The target was the small subunit of nitrite reductase (NAD(P)H) from Marinomonas: MTTRWTVLCEQADLIEGAGIAAMLDGQQLALFYVPESEQKVFAISNWDPIGKANVLSRGLLANLKDQWSVASPLYKQHYELLSGQCLEEEGVQIPTWSVKLETGKVLVACE

The starting design was a 71-residue minibinder: ESPEEVLEEVSQQRYIYVENGKPRIETNSAFYEEFKRLLEEDREAALEYAREQSKKNPAASVALDVLEAYQ

Folding the sequences together gives this model.
């Protein structure tokens, strides 16, 4: 039951409003930095299940109804960054990871 | 946007790689140069190179997925 936090990078490595892909324990994540949001950093799967490619880190961020999402570069559907829910397709949801900023570092929860 | 344009774009991006709890950030231009060279000569050799590199390099994984998506 103990959550292990792993350092992904430093805050200075992030680019505001852009994604960066990460390989963590065989999983590809898309990490986003949105300093104007309450959460600040978000991690979702890099895999776009509709486009069938690891491309979500290249997506464009959007703020819709006070919720941040990323639009896939392939077919433009949006995934909400907190929940992984596809906004256009009911029943499509992608994995997310808990991430935080702590003392200038970006940490991800993993086992 | 064409598969070639997508591949070049993703090859210029930085990626995080965590191994044994130690993160590092890579720029993947070297992977792209070799992959492109192989792809021009022999598509199967390029795919094999990308499969081997994908064990440690996220750019290689993305390249494989992009090529599959744009068949």

The site centred on a target strand running from Ile20 to Leu24, flanked by Val7, Leu8, Cys9 and Asp13 on one side, and by Gln28, Trp47, the Gly51 to Val55 loop, Arg58, Pro73 and Leu74 on the other. The binder paired its first strand with this strand through backbone hydrogen bonds from Ile16 and Val18. Its first helix lay against target Arg58, and its fourth helix reached the loop around target Asn54.

All structures and outcomes here came from computation, and none was measured in an experiment. Each variant was built on the best design so far, the incumbent, and compared with it.

The first variant was E9K/I16V. Binder Glu9 had formed a salt bridge with target Arg58, and Ile16 had nestled among target Leu8, Cys9, Ile20 and Ala22. Computed binding went down sharply, and the complex could not be modelled reliably. Lysine would set a positive charge beside an arginine, and valine would fill less of a hydrophobic pocket, so either could have been responsible.

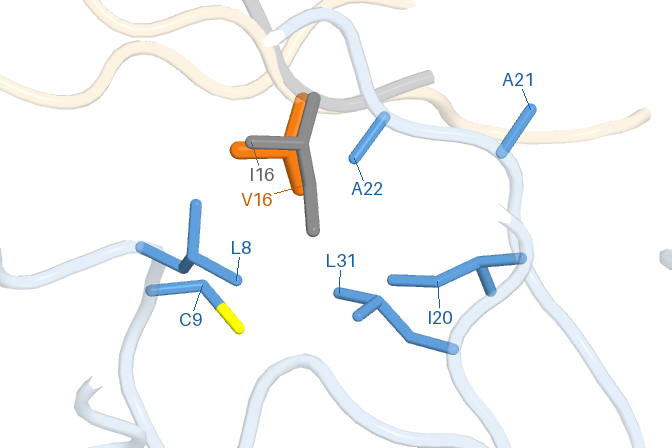
I16V beside target Leu8, Cys9, Ile20 and Ala22, with the old side chain in gray, the new one in orange and target residues in blue. Each close-up shows one of several predicted models, with close polar atoms joined by dashes; some don't hold up in repeat predictions, and the text doesn't count them.

I16V/Y17F paired the same shortening of Ile16 with a change to binder Tyr17, which had rested on target Met23. Again computed binding fell steeply, leaving no trustworthy structure. The shared valine was the natural suspect, suggesting that the pocket needed isoleucine's extra carbon, although I16V was never tried alone.

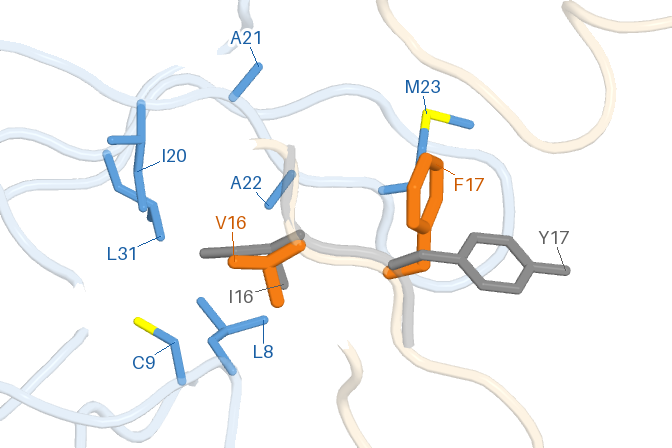
I16V and Y17F with target Leu8, Cys9, Ile20, Ala22 and Met23.

In R14P/R51E, binder Arg14 had hydrogen-bonded to the backbone of target Asp13, while Arg51 had no lasting contact with the target. Computed binding held about level, and the incumbent stayed. Pro14 only grazed target Ile20, and Glu51 remained out of contact. Binder Val6 picked up target Val55, while Asp65 left target Trp47. The arginine's hydrogen bond seemed dispensable.

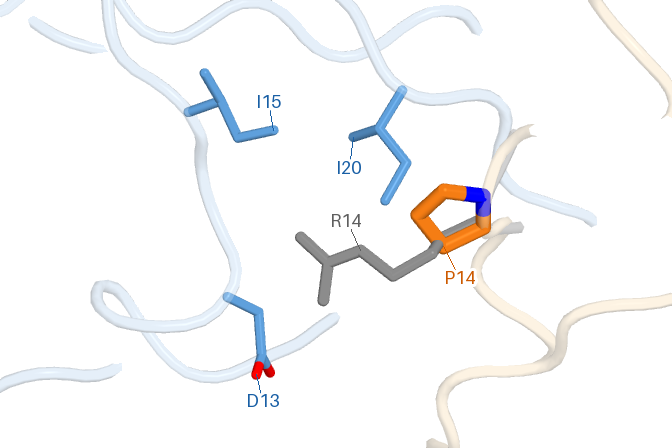
R14P near target Asp13, Ile15 and Ile20.

E1Q/R14P combined that proline with a substitution at binder Glu1, another salt-bridge partner of target Arg58. Computed binding went up, making this the incumbent. Gln1 formed a backbone hydrogen bond with target Pro73, binder Pro3 settled on target Leu74, and Val6 met target Val55 and Pro73. Binder contacts with target Asn54 from Val62 and with Trp47 from Asp65 were lost. Since R14P had brought no gain in the previous pairing, E1Q was the likelier cause, perhaps by freeing the N-terminus to lie along the hydrophobic patch.

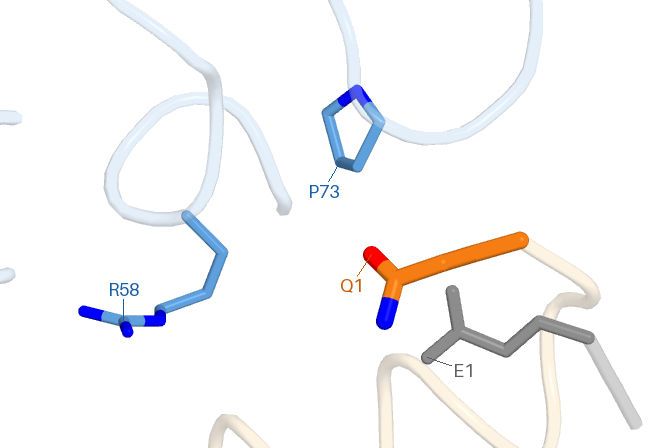
E1Q with target Arg58 and Pro73.

Next came Y17L/K56R, at two binder positions facing target Met23: Tyr17 had leaned on it and Lys56 had just brushed it. Computed binding rose, and both substitutions were carried forward. Leu17 still lay against Met23, and Arg56 stayed marginal. Leucine is a good chemical match for methionine, but the unchanged contacts did not explain the gain.

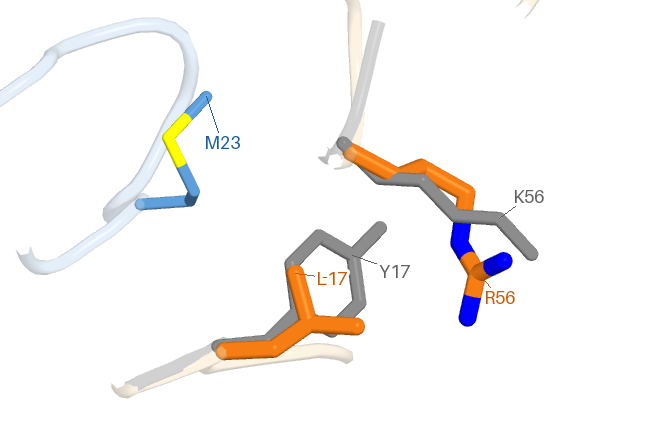
Y17L and K56R around target Met23.

V6W/L17V altered binder Val6, which had sat on target Val55 and Pro73, and Leu17, the partner of target Met23. The result was a large drop in computed binding. Val17 still reached Met23 and binder Pro58 gained target Gln28, but Trp6 only skimmed target Arg58, and Gln1 lost its hydrogen bond to Pro73. Tryptophan was probably too large for that spot and displaced the N-terminus, though the smaller residue at 17 may have contributed.

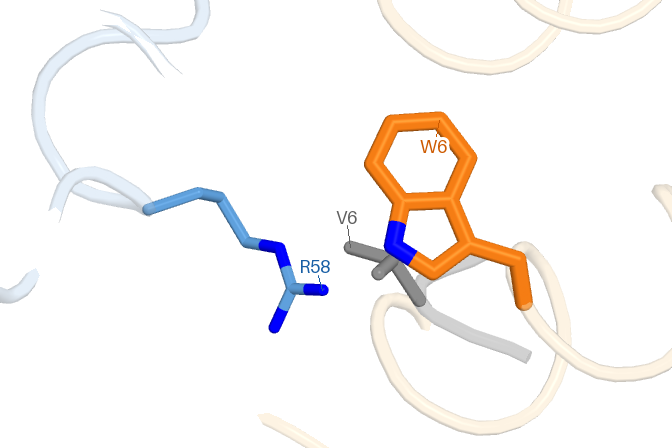
V6W near target Arg58, with the old binder laid onto the new pose.

P58Y/S61E changed the fourth helix, where binder Pro58 had covered target Ala21 and Met23, and Ser61 had hydrogen-bonded to target Gln28. Computed binding went down heavily. Locally the model looked richer: Tyr58 added Gln28, and Glu61 bonded to both Gln28 and Asn54. However, binder Gln1 and Val6 both lost their contacts with target Pro73. The larger side chains may have tilted the binder at the expense of its N-terminal grip.

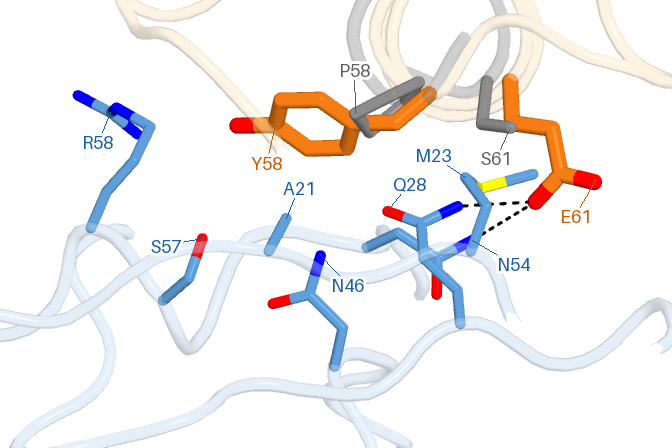
P58Y and S61E with target Ala21, Met23, Gln28 and Asn54.

In P3L/K55R, binder Pro3 had touched target Leu74, and Lys55 had been at the fringe of target Met23. Computed binding went up, and the variant became the incumbent. Leu3 spanned target Ala53 and Leu74, Val6 added a contact with target Arg58, and Arg55 remained peripheral. A longer hydrophobic side chain plausibly covered more of this patch, although the two substitutions were not separated.

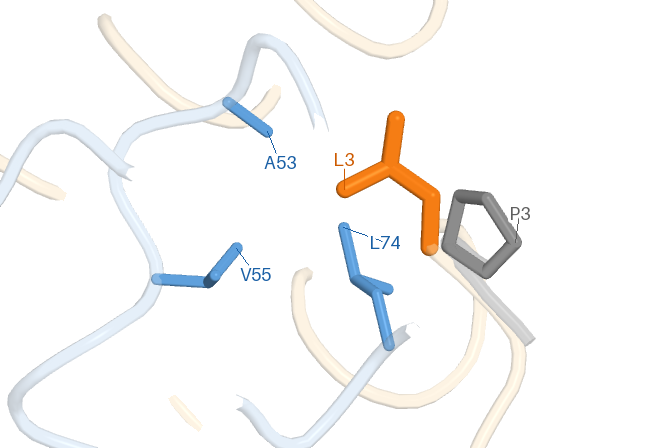
P3L beside target Ala53, Val55 and Leu74.

E9G/V18Y/P58L/D65Y touched several parts of the site. Binder Glu9 had paired with target Arg58, Val18 had bonded to the Met23 backbone and pressed on Leu24, Pro58 had covered Ala21 and Met23, and Asp65 had touched Ala53 and hydrogen-bonded to Asn54. Computed binding fell a long way. Tyr18 added target Thr6 and Tyr65 reached Trp47, but the salt bridge and the position 65 hydrogen bonds vanished, and Leu58 kept only Ala21. Binder Ile16 also lost target Leu8, Pro23 lost Val7, and Leu3 lost Ala53. The new aromatic contacts apparently could not offset so much disruption, and no single substitution could be blamed.

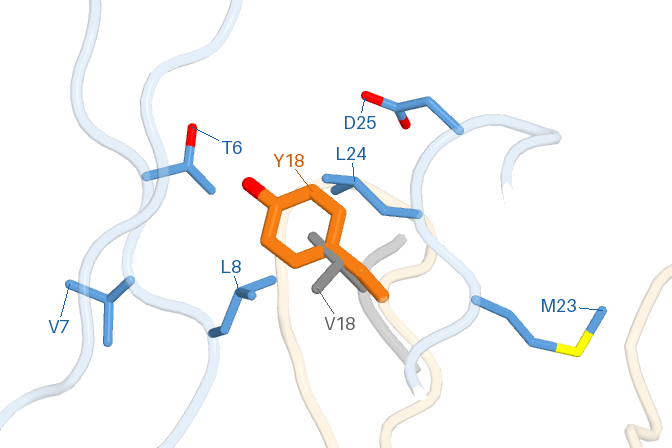
V18Y with target Thr6, Leu8, Met23 and Leu24.

Y15L/S61I replaced binder Tyr15, which had lain across target Ala21 and Met23, and Ser61, which had hydrogen-bonded to target Gln28 and touched Asn54. Computed binding dropped sharply, and no dependable complex emerged. Leucine lacks the broad face of a ring, and isoleucine would put a bulky nonpolar group between polar side chains. Either might have unseated the binder.

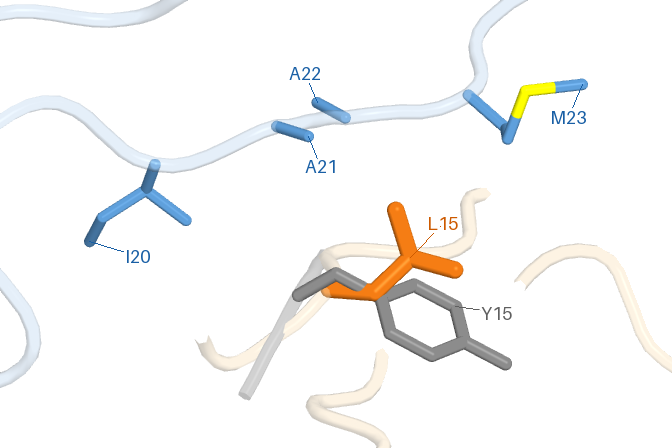
Y15L by target Ile20, Ala21, Ala22 and Met23.

Y15F/I25T removed the hydroxyl from that same Tyr15 and changed binder Ile25, which had rested against target Asp13. Computed binding went down. Phe15 kept both of tyrosine's partners, Thr25 hydrogen-bonded to Asp13, and binder Val18 gained target Leu8. These contacts offered no clear explanation. The hydroxyl may have mattered, or the new hydrogen bond may have been worth less than isoleucine's packing.

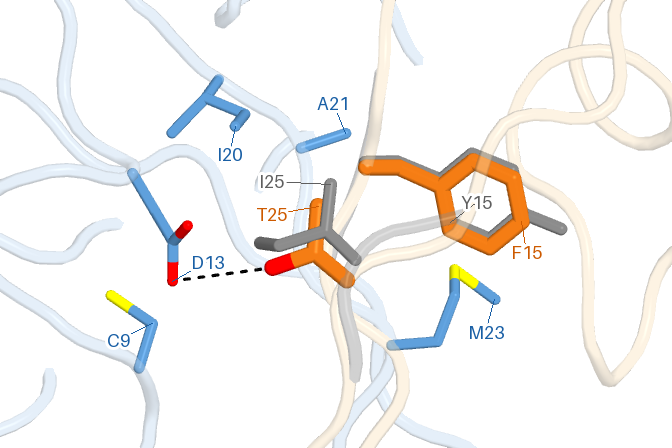
Y15F and I25T with target Asp13, Ala21 and Met23.

S2Y/N57W put aromatics at two edge positions, where binder Ser2 had lightly touched target Leu74 and Asn57 had grazed target Met23. A large fall in computed binding followed. Tyr2 did lie on Leu74 and Ser61 gained a hydrogen bond to target Asn54, but Trp57 found no stable partner. Binder Gln1 came away from target Pro73, and Leu3 from Ala53. The tyrosine may have won its contact by dislodging its neighbours.

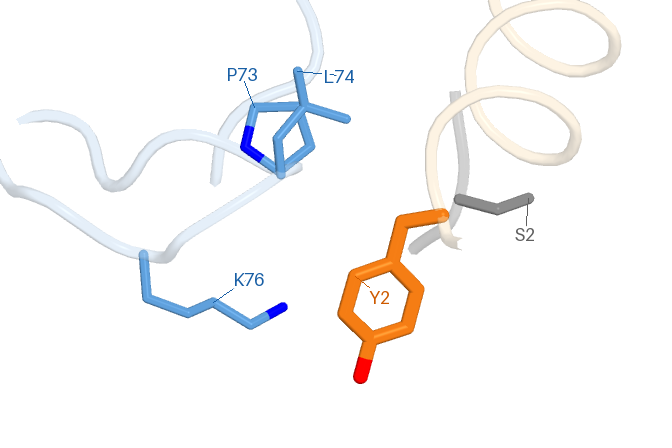
S2Y near target Pro73, Leu74 and Lys76.

In S29E/D42G/A45K/D65E, binder Ser29, Asp42 and Ala45 had all been without regular target contacts, while Asp65 had engaged target Ala53 and Asn54. Computed binding was essentially unchanged, so the incumbent remained. The first three positions stayed out of contact, and Glu65 reproduced the aspartate's packing and hydrogen bonds. The loop seemed to accept either acid.

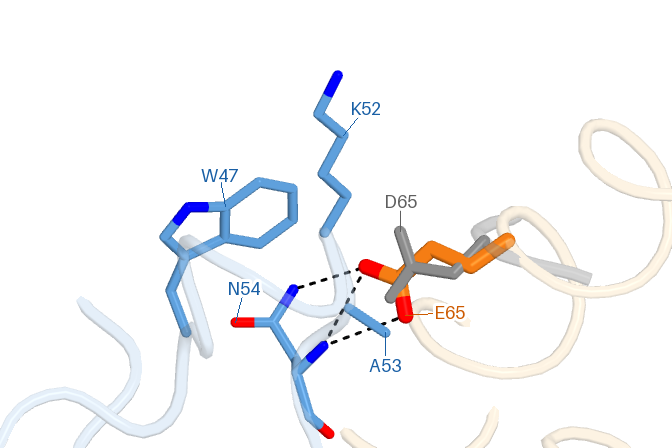
D65E with target Trp47, Lys52, Ala53 and Asn54.

Q13D/N57Y/D65E/A69R included that acid swap again. Binder Gln13 had leaned on target Arg58, Asn57 had skimmed Met23, Asp65 had held Ala53 and Asn54, and Ala69 had made no persistent contact. Computed binding went up, and all four passed into the new incumbent. Binder Asp13 formed a salt bridge with target Arg58, and Arg69 hydrogen-bonded to the backbone of target Gly51 and Lys52. Glu65 kept only Ala53, but Ser61 now bonded to Asn54 and Pro58 gained Gln28. Tyr57 had no regular partner, and binder Gln1, Leu3 and Val6 each gave up some packing. The new salt bridge and Arg69's reach to the backbone were the likeliest contributors, though neither was isolated.

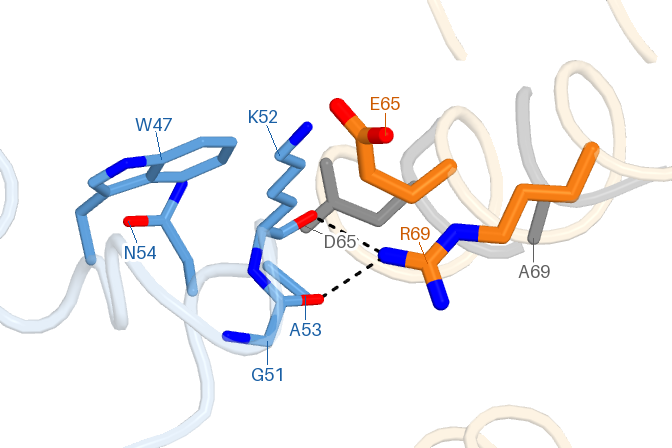
D65E and A69R along target Gly51, Lys52, Ala53 and Asn54.

With E9A/P14R/R55N/P58K, binder Glu9 had been salt-bridged to target Arg58, Pro14 and Arg55 had brushed target Ile20 and Met23 respectively, and Pro58 had covered Ala21, Met23 and Gln28. Computed binding went down by a wide margin. Arg14 recovered its hydrogen bond to the backbone of target Asp13, and Asn55 stayed marginal. Ala9 hardly reached Arg58, and Lys58 retained only Ala21. Binder Val10 and Asp13 packed against Arg58 and Val6 gained target Leu74, but this probably could not make up for the lost salt bridge and proline packing.

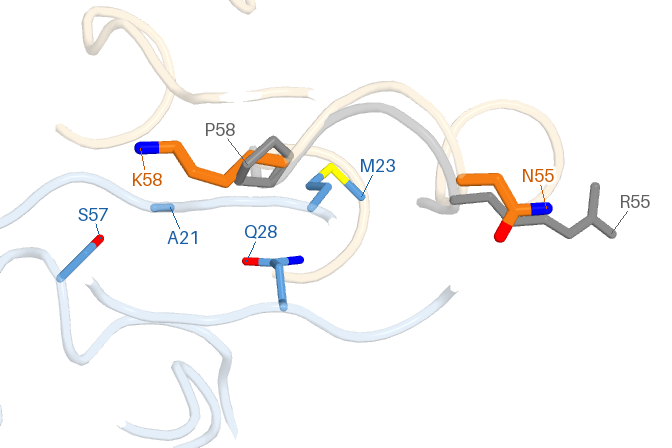
P58K and R55N with target Ala21, Met23 and Gln28.

L17W/E65D changed binder Leu17, which had rested on target Met23, and Glu65, which had rested on target Ala53. Computed binding stayed about the same, and the incumbent was kept. Trp17 still lay on Met23, while Asp65 made only glancing contact with target Trp47 and Lys52 to Asn54. Position 17 apparently had room for a large ring, without a clear benefit from it.

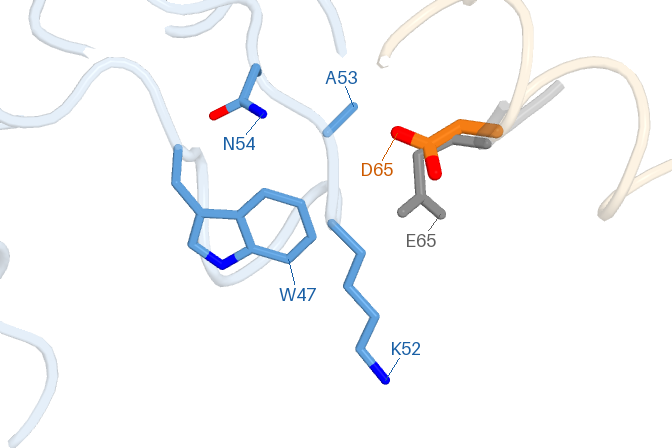
E65D beside target Trp47, Lys52, Ala53 and Asn54.

The best design overall therefore carried E1Q/P3L/Q13D/R14P/Y17L/K55R/K56R/N57Y/D65E/A69R. Its computed binding was far above that of the start, and its interface was predicted with confidence.

Its sequence was: QSLEEVLEEVSQDPYILVENGKPRIETNSAFYEEFKRLLEEDREAALEYAREQSRRYPAASVALEVLERYQ

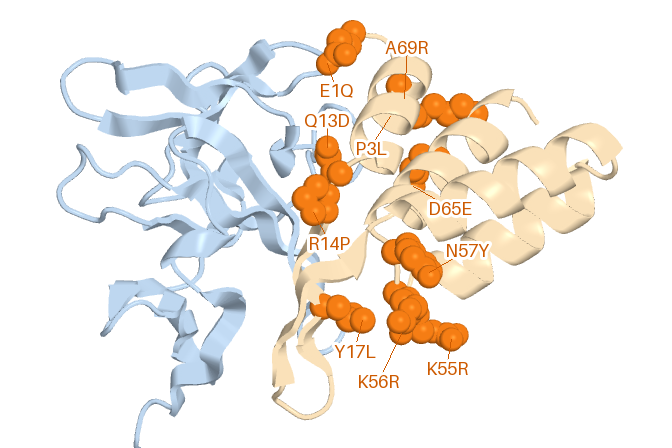
The final complex, with the target in pale blue, the binder in pale orange and side chains that differ from the start as orange spheres.

For this target, the predictions favored a binder strand paired with the backbone of target Ala21 and Met23. That strand did best with isoleucine at 16 in the Leu8, Cys9, Ile20 and Ala22 pocket, tyrosine at 15 over Ala21 and Met23, a hydrophobic residue such as leucine at 17, and valine at 18 against Leu24. Binder Pro23 and Ile25 supported it from the neighbouring strand.

Around this core, the predictions favored acids at binder positions 9 and 13 facing target Arg58, and Gln1, Leu3 and Val6 lying along target Val55, Pro73 and Leu74. In the fourth helix they favored proline at 58, a small polar serine at 61, either acid at 65, and arginine at 69 reaching the backbone of target Gly51 and Lys52.

The changes to avoid, each seen only alongside other substitutions, were shrinking Ile16, replacing Tyr15 or Pro58, removing the charge of Glu9, and adding bulk at 2, 6 or 61. Extra local contacts repeatedly came with lower computed binding when established contacts elsewhere were lost, especially those with target Pro73.